A phenylalanine is the only aromatic residue in a helical patch on our target, an ArnR1-like winged helix-turn-helix domain-containing protein from Acidianus. The binder is a nanobody, numbered sequentially along its chain rather than by an antibody scheme. All structures and binding effects here are computed, not measured.

Target: MSERKGKLSTIKIKIITFLCVGEASFKEIKDNVNLSTDSLKFHLADLQADGIVEITKKRYHLTKEGLLLCNEYSRTNVR

Starting nanobody: EVQLVESGGGLVQTGDSLRLSCAASGSKGSINRAAWFRQAPGKQRELVARVGGDGRTSYADFAKVRFTISRDTAKQTVYLQMSSLRPEDTAVYYCAVNLLIDLYWGQGTQVTVSS

The two are predicted to dock like this:
Amino acid sequence: MSERKGKLSTIKIKIITFLCVGEASFKEIKDNVNLSTDSLKFHLADLQADGIVEITKKRYHLTKEGLLLCNEYSRTNVR
Amino acid sequence: EVQLVESGGGLVQTGDSLRLSCAASGSKGSINRAAWFRQAPGKQRELVARVGGDGRTSYADFAKVRFTISRDTAKQTVYLQMSSLRPEDTAVYYCAVNLLIDLYWGQGTQVTVSS
């Protein structure tokens, strides 16, 4: 039984919620997640492909879709 | 357990000023990155201002002149000084802070600006 995998992982959720605070460079993200450079590159590429983040002038930021996810995940973690 | 307590919201008139506070308690470390967001009825939440771990600040265009974010690490508190308030600033304001690598949000404080 092979199912399509596209669910957000814990790591992707951390990246999204980190970007809630604002845009960030690759280094700023890497300094705040416990990932290798290659692993972070793959997660960011996946988030870009899914339309959740974008990059402008070397800084990653959330799209409209990403901001909705940020709201959803952040509200459940406030308690 | 980390708790963020927001305060300073309320009902004010156009042209008034308000200072919002967001105090962190029970934390394992100092506030790192912090930001204020706001969400008006029927709209998506938007960034107002942020302060980075190095103390640099940045602002949304609508806030650049009228609002100031600051951080007092000794008190574990983040502030948003809002001046020249307009009805368009009416929203629930949320603080968000990084403590180490984790992100925490406050419960929100209502700001209502009448004409």
């Amino acid at each position: 039984m092979s199912e399509r995998k596209g669910k957000l992982s814990t790591i992707k959720i951390k990246i999204i919620t980190f970007l809630c605070v604002g845009e960030a460079s690759f280094k700023e993200i890497k300094d705040n997640v416990n990932l290798s450079t290659d692993s972070l590159k793959f997660h960011l590429a996946d988030l870009q492909a899914d339309g959740i983040v974008e990059i402008t002038k070397k800084r990653y930021h959330l799209t409209k879709e990403g901001l909705l996810l940020c709201n959803e995940y952040s509200r459940t973690n406030v308690r | 357990e980390v708790q963020l307590v927001e305060s300073g919201g309320g009902l004010v008139q156009t042209g008034d000023s308000l200072r919002l506070s967001c105090a962190a308690s029970g934390s394992k470390g100092s506030i790192n990155r912090a930001a204020w967001f706001r969400q008006a009825p029927g709209k998506q939440r938007e960034l107002v201002a942020r302060v980075g771990g190095d103390g640099r600040t940045s602002y949304a265009d609508f806030a650049k002149v009228r609002f100031t974010i600051s951080r007092d690490t000794a008190k574990q508190t983040v502030y948003l000084q809002m001046s020249s308030l307009r009805p368009e600033d009416t929203a629930v304001y949320y603080c968000a802070v990084n403590l180490l690598i984790d992100l925490y949000w406050g419960q929100g404080t209502q700001v209502t600006v009448s004409s």

Each mutant is built on the baseline, the best design so far. The first baseline is the starting nanobody, which has no reliable modelled position on the target. Mutations always refer to the binder.

## Mutant 1

Problem: How would binding shift if the binder took on N98S/L103E?

Solution: It is predicted to weaken. These CDR3 mutations shorten a polar side chain and swap a hydrophobic one for an acid. Neither design docks convincingly, so contacts cannot explain the difference.

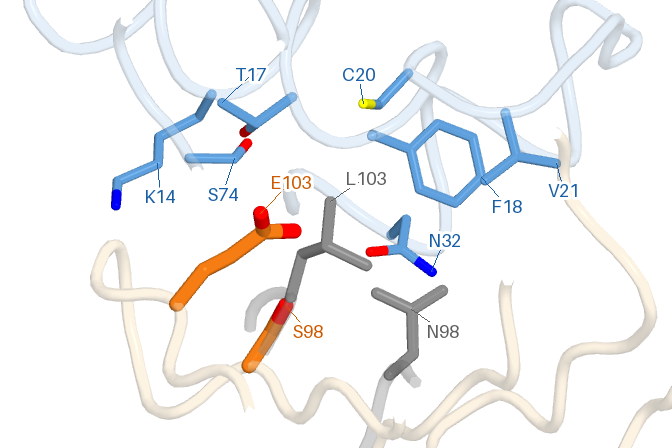
N98S/L103E near target T17, F18 and V21, with old side chains in gray, new ones in orange and target residues in blue. Only one of the repeated predictions is pictured each time, with dashes for its possible hydrogen bonds; the text follows the consensus of the predictions, so the two can differ.

## Mutant 2

Problem: Imagine a binder that differs only by R33D. How would its affinity compare?

Solution: Its predicted affinity is lower. The mutation turns a positive charge in CDR1 negative, but with both placements uncertain, no particular contact can be blamed.

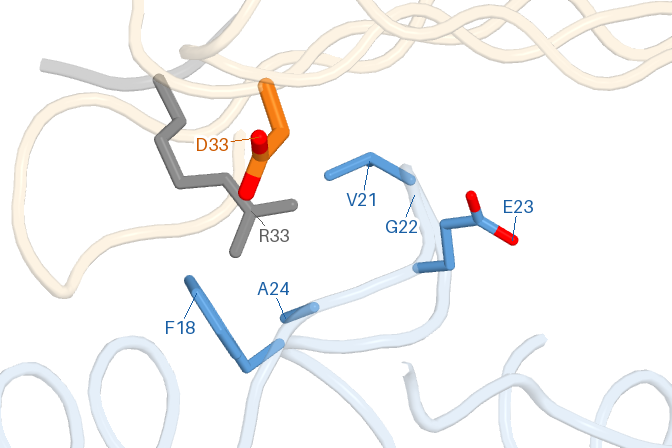
R33D near target F18, G22 and E23.

## Mutant 3

Problem: Does G53T/L103T outperform the baseline?

Solution: Yes, by a large predicted margin, and it becomes the baseline. A credible complex appears. In CDR3, T103 rests against target T17 and hydrogen-bonds to it and to the backbone of target T17 and F18. In CDR2, T53 grazes target E28. Threonine offers a hydroxyl that leucine lacks, a plausible advantage at 103, though the two mutations share the credit.

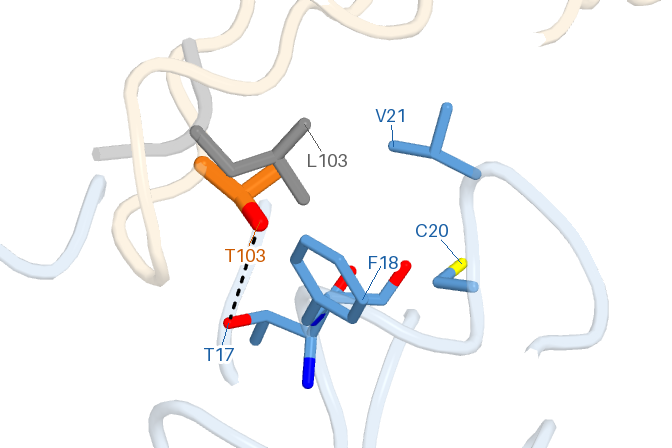
L103T with target T17, F18, C20 and V21.

## Mutant 4

Problem: If R33K/R50L were built, would it beat the baseline?

Solution: No, it is expected to fall far short, and the defined pose disappears. R33 in CDR1 had hydrogen-bonded to the backbone of target F18, G22 and E23, and R50 in CDR2 to that of target C20 and V21. Arginine's forked tip can serve several backbone carbonyls at once. Lysine probably does this less well, and leucine's side chain cannot do it at all.

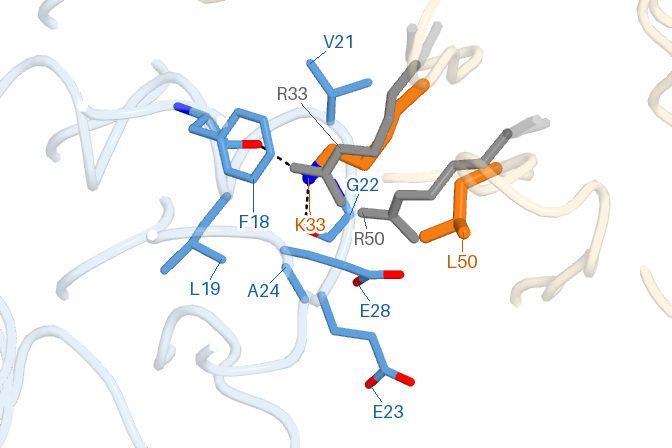
R33K/R50L near target F18, V21, G22 and E23.

## Mutant 5

Problem: Is N98G/L100Y tighter, looser or the same?

Solution: Much looser, in the prediction, with no settled placement. N98 had nestled against target F18 and V21, while L100 brushed target F18 and N32. Glycine removes the first side chain and tyrosine enlarges the second, so either could be responsible.

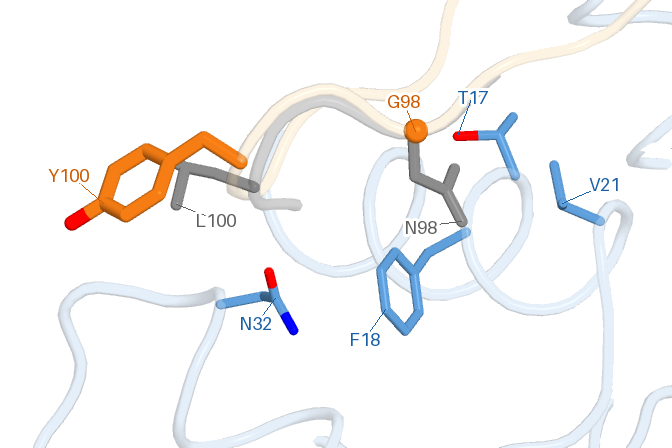
N98G/L100Y overlaid on the baseline pose, near target F18, V21 and N32.

## Mutant 6

Problem: What would R56S/L100K do to binding?

Solution: It should strengthen it, according to the prediction, and both mutations carry forward. Where L100 made only glancing contact, K100 lies against target N32 and hydrogen-bonds to the backbone of target D31. Framework R45 also gains a hydrogen bond to target N71. Lysine seems suited to this polar edge. CDR2 position 56 has no lasting contact before or after, although its contribution cannot be separated out.

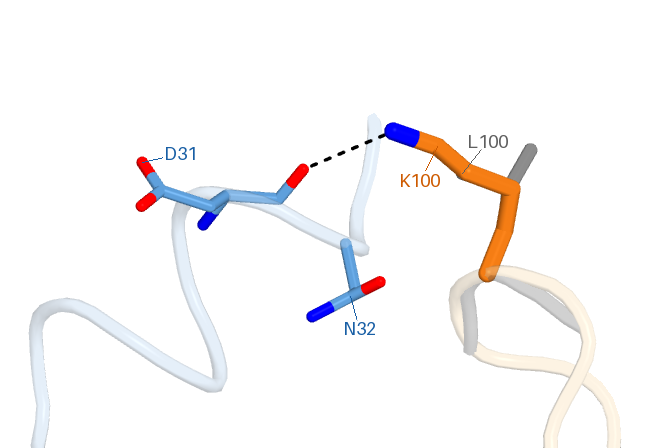
L100K with target D31 and N32.

## Mutant 7

Problem: Suppose the only change is R50H. Where does affinity land?

Solution: Below the baseline, as modelled. Histidine still touches target V21 but gives up arginine's hydrogen bond to that residue's backbone and its contact with target G22. Elsewhere, R45 loses its packing with target N71, and K100 with target N32. The shorter side chain probably lacks the reach.

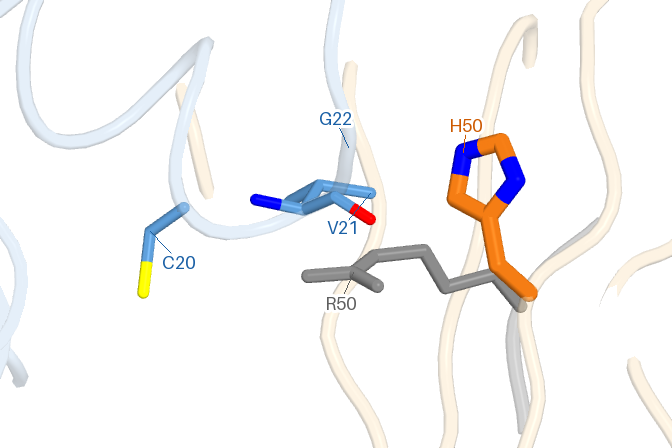
R50H with target C20, V21 and G22.

## Mutant 8

Problem: Does G52L/S58T bind better than the baseline?

Solution: Yes, it is predicted to, and it takes over as the baseline. In CDR2, L52 lightly touches target V21, G22 and E23, which glycine did not, while position 58 stays off the target.

More happens nearby. R33 forms a salt bridge with target E28, R50 forms one with target E23, and T53 hydrogen-bonds to target E28, although R33 loses its bond to the target's F18 backbone. The pair may settle CDR2 so that these neighbours meet the acids.

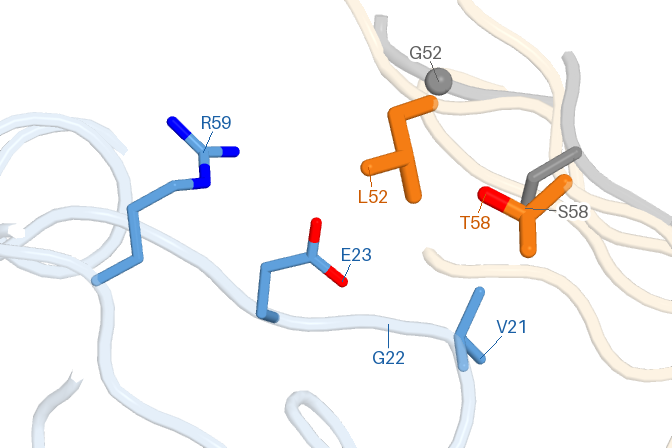
G52L/S58T near target V21, G22, E23 and R59.

## Mutant 9

Problem: Would A35H/D102Y come out ahead if it were made?

Solution: No, it is predicted to trail badly, and it no longer docks reliably. A35 in CDR1 had sat against target V21, and D102 in CDR3 had formed a salt bridge with target K14. Histidine may crowd the first spot, and tyrosine removes the negative charge from the second.

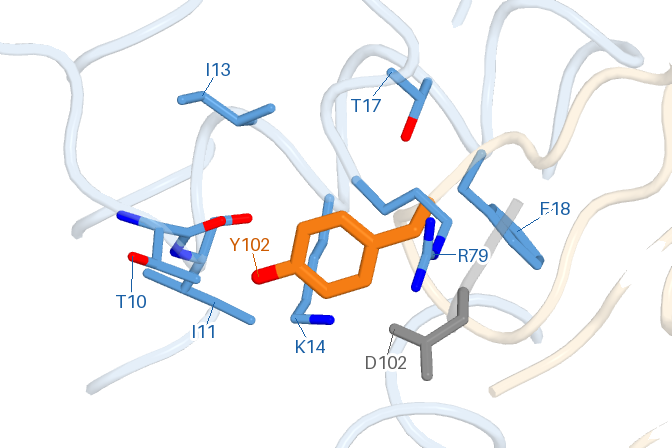
D102Y overlaid on the baseline pose, near target K14, T17 and R79.

## Mutant 10

Problem: What is the verdict on R33N?

Solution: Far looser predicted binding. Asparagine touches target V21 and G22 but loses arginine's packing with target F18, its bonds to the G22 and E23 backbone and its salt bridge with E28. The R50 salt bridge and T53 hydrogen bond go too, despite some new contacts from R50 and L52. This single mutation suggests that arginine's length and charge support the surrounding network.

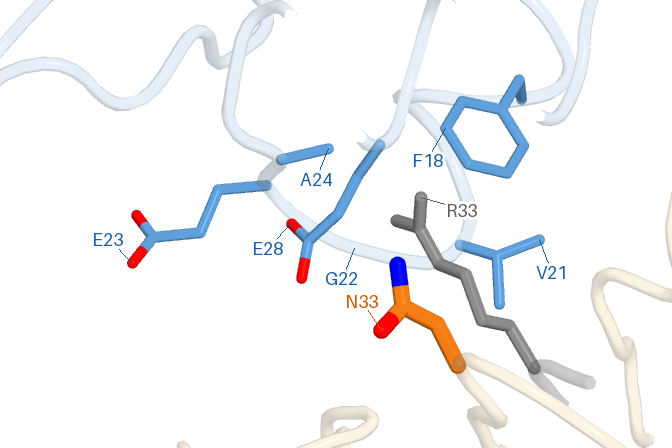
R33N with target F18, G22, E23 and E28.

## Mutant 11

Problem: How would binding respond to A35M/I101L?

Solution: It is predicted to weaken sharply. M35 adds target C20 to alanine's contact with V21. In CDR3, L101 keeps the backbone-to-backbone hydrogen bond with target N32 but loses isoleucine's contact with target F18. Framework W105 gains contacts, yet R33 slips off target G22, framework F37 leaves target C20, and R50 loses its salt bridge. Both swaps are hydrophobic, so shape is the likely trouble.

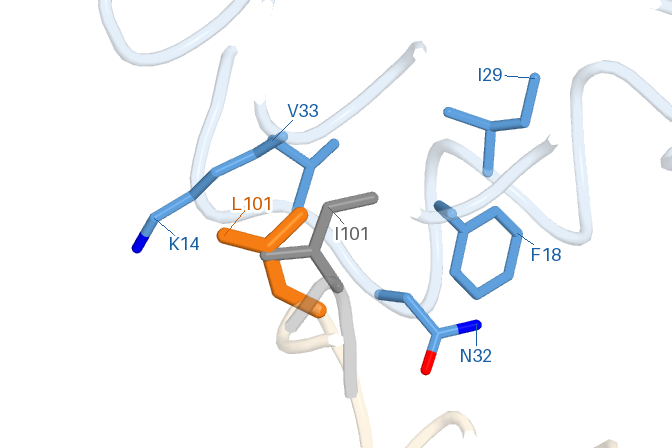
I101L with target K14, F18, N32 and V33.

## Mutant 12

Problem: Picture the baseline with R50K/L52I. How does its affinity compare?

Solution: The computed affinity is lower. K50 preserves the contact with target G22 and the salt bridge with E23, while I52 skims target E23 and R59. Binder D54 gains a salt bridge with target R59, and R33 regains its bond to the target's F18 backbone. However, binder N32 loses its hydrogen bond to target N32, and W105 leaves target C70. This mixed exchange does not clearly explain the drop.

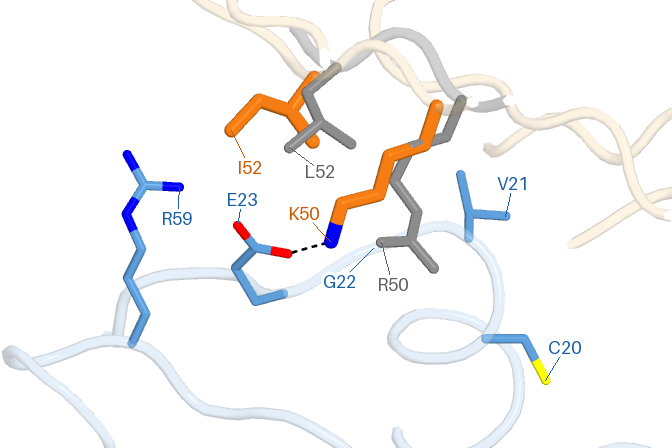
R50K/L52I with target G22, E23 and R59.

## Mutant 13

Problem: Is N98M/I101A a better binder than the baseline?

Solution: No, it is predicted to be much worse, with no dependable pose. Both original residues touched target F18, and I101 also lay against target K14 and V33. Alanine probably leaves a gap there, while methionine may fit poorly in asparagine's place.

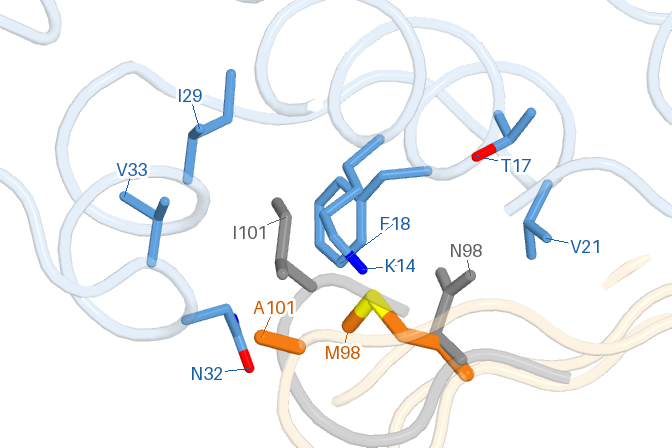
N98M/I101A overlaid on the baseline pose, near target K14, F18, V21 and V33.

## Mutant 14

Problem: Assuming T53S/T103L were built, would it beat the baseline?

Solution: No, the prediction puts it far behind. S53 loses threonine's hydrogen bond to target E28. The restored L103 touches target T17 and C20 but cannot replace the hydrogen bonds to T17 and F18. I101 also loses its backbone bond with target N32. This fits the idea that 103 needs a hydroxyl, though position 53 again changes alongside it.

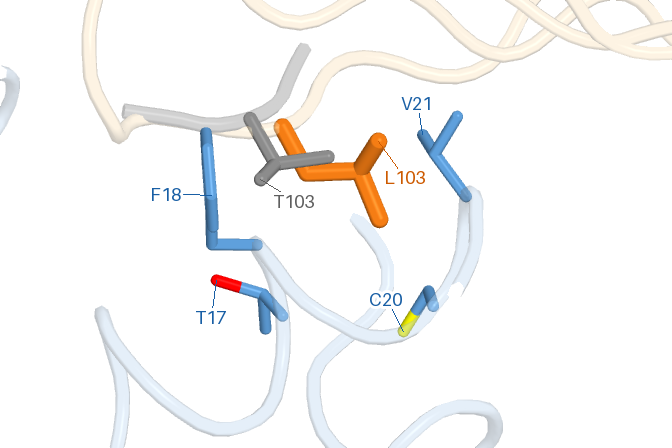
T103L with target T17, F18 and C20.

## Mutant 15

Problem: Tighter, looser or the same for L99I?

Solution: Tighter, as computed, making this the new baseline. Neither side chain at this CDR3 position holds a contact with the target. R33 recovers its bond to the target's F18 backbone, while F37 loses touch with target C20. Isoleucine branches close to the main chain and might steady the loop, but the contacts alone do not explain the gain.

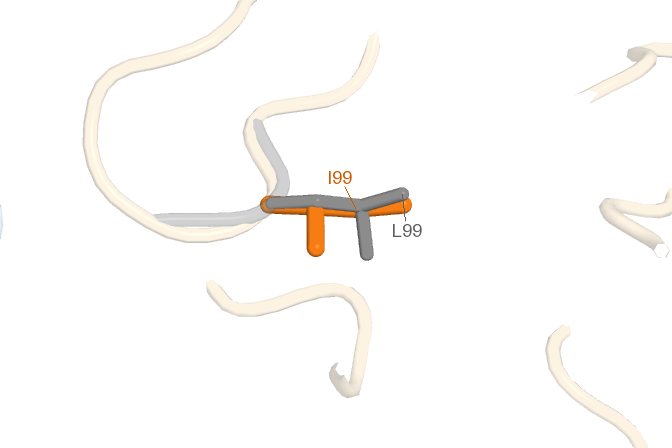
L99I, with no target residue close enough to draw.

## Mutant 16

Problem: How would binding shift with N98R?

Solution: It is expected to weaken greatly, and the placement becomes uncertain. Asparagine had fitted against target F18 and V21. A long, charged arginine probably cannot be accommodated beside these hydrophobic residues in the same arrangement.

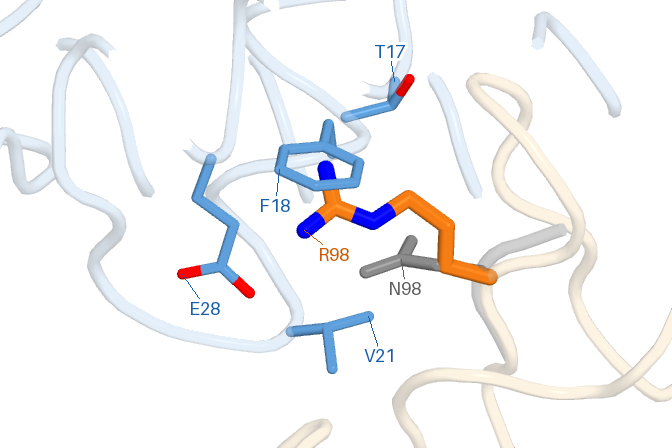
N98R overlaid on the baseline pose, near target F18 and V21.

## Mutant 17

Problem: Imagine a version carrying R50P/D102Y. How would its affinity compare?

Solution: It is predicted to be much lower. In this baseline, R50 lies against target V21 and G22 and hydrogen-bonds to the V21 backbone, whereas proline only brushes V21. Y102 still touches and hydrogen-bonds to target K14, but the salt bridge is gone. R33 also loses contact with target G22. A new backbone bond from W105 to target N77 apparently cannot compensate.

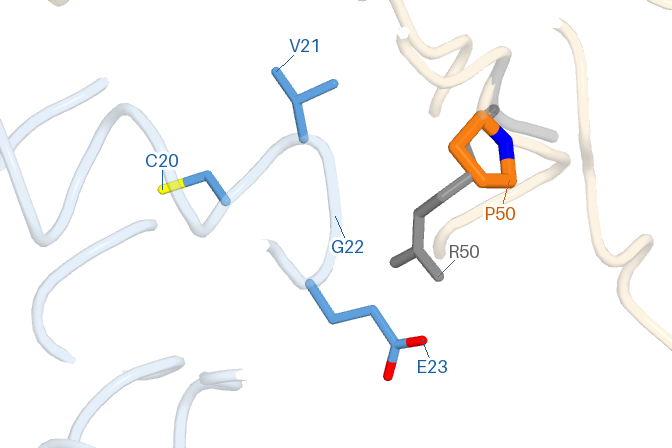
R50P with target V21, G22 and E23.

## Mutant 18

Problem: Does N98K/Y104V outperform the baseline?

Solution: No, it underperforms heavily in the prediction. The binder shifts, and K98 reaches target G22 and hydrogen-bonds to the F18 backbone. Meanwhile, V104 in CDR3 gives up tyrosine's contact with target R79, R33 loses its hold on target F18, and the bond between binder N32 and target N32 breaks. Lysine may win its contacts at the expense of its neighbours, though the lost aromatic ring could also matter.

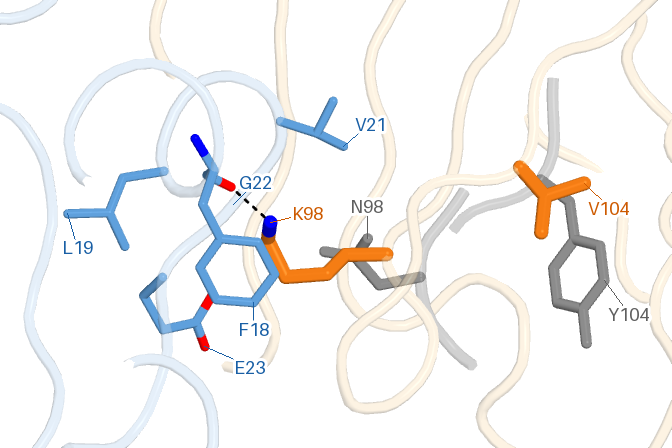
N98K/Y104V near target F18, V21 and G22, with the baseline binder overlaid on the mutant's pose.

## What this target wants

The best design overall is mutant 15, which carries G52L/G53T/R56S/S58T/L99I/L100K/L103T. It has a confidently modelled interface and is predicted to bind far better than the start.

Final nanobody: EVQLVESGGGLVQTGDSLRLSCAASGSKGSINRAAWFRQAPGKQRELVARVLTDGSTTYADFAKVRFTISRDTAKQTVYLQMSSLRPEDTAVYYCAVNIKIDTYWGQGTQVTVSS

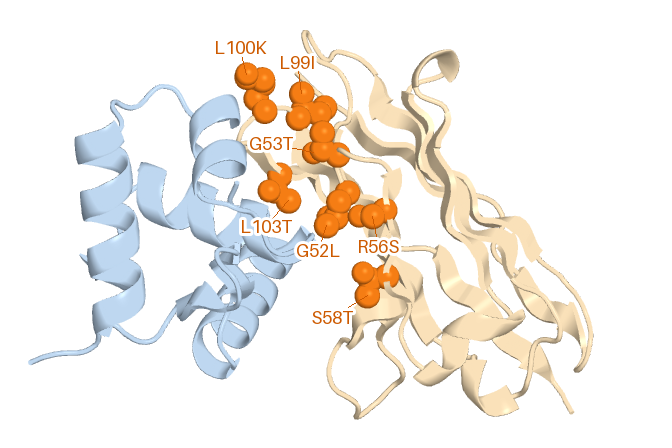
The final complex, with the target in pale blue, the binder in pale orange and the side chains that differ from the start as orange spheres.

The predictions favor a binder that surrounds target F18 and V21 while hydrogen-bonding to the nearby backbone. Arginines at binder positions 33 and 50 supply many of those bonds, and R33 also pairs with target E28. Threonines at 53 and 103 add hydrogen bonds to target E28 and T17.

In CDR3, the favored set is a compact N98 against target F18 and V21, a hydrophobic I101 among target K14, F18 and V33, an acidic D102 facing target K14, and K100 at the polar edge by target D31 and N32. I99 seems to help indirectly, while Y104 and framework R45 and W105 meet the target's C-terminal region.

The predictions argue against replacing either arginine, even with lysine, and against resizing N98, enlarging A35, reshaping I101 or removing the charge of D102. Much of this evidence comes from paired mutations, so the clearest individual cases are for keeping R33, R50 and N98 and for choosing isoleucine at 99.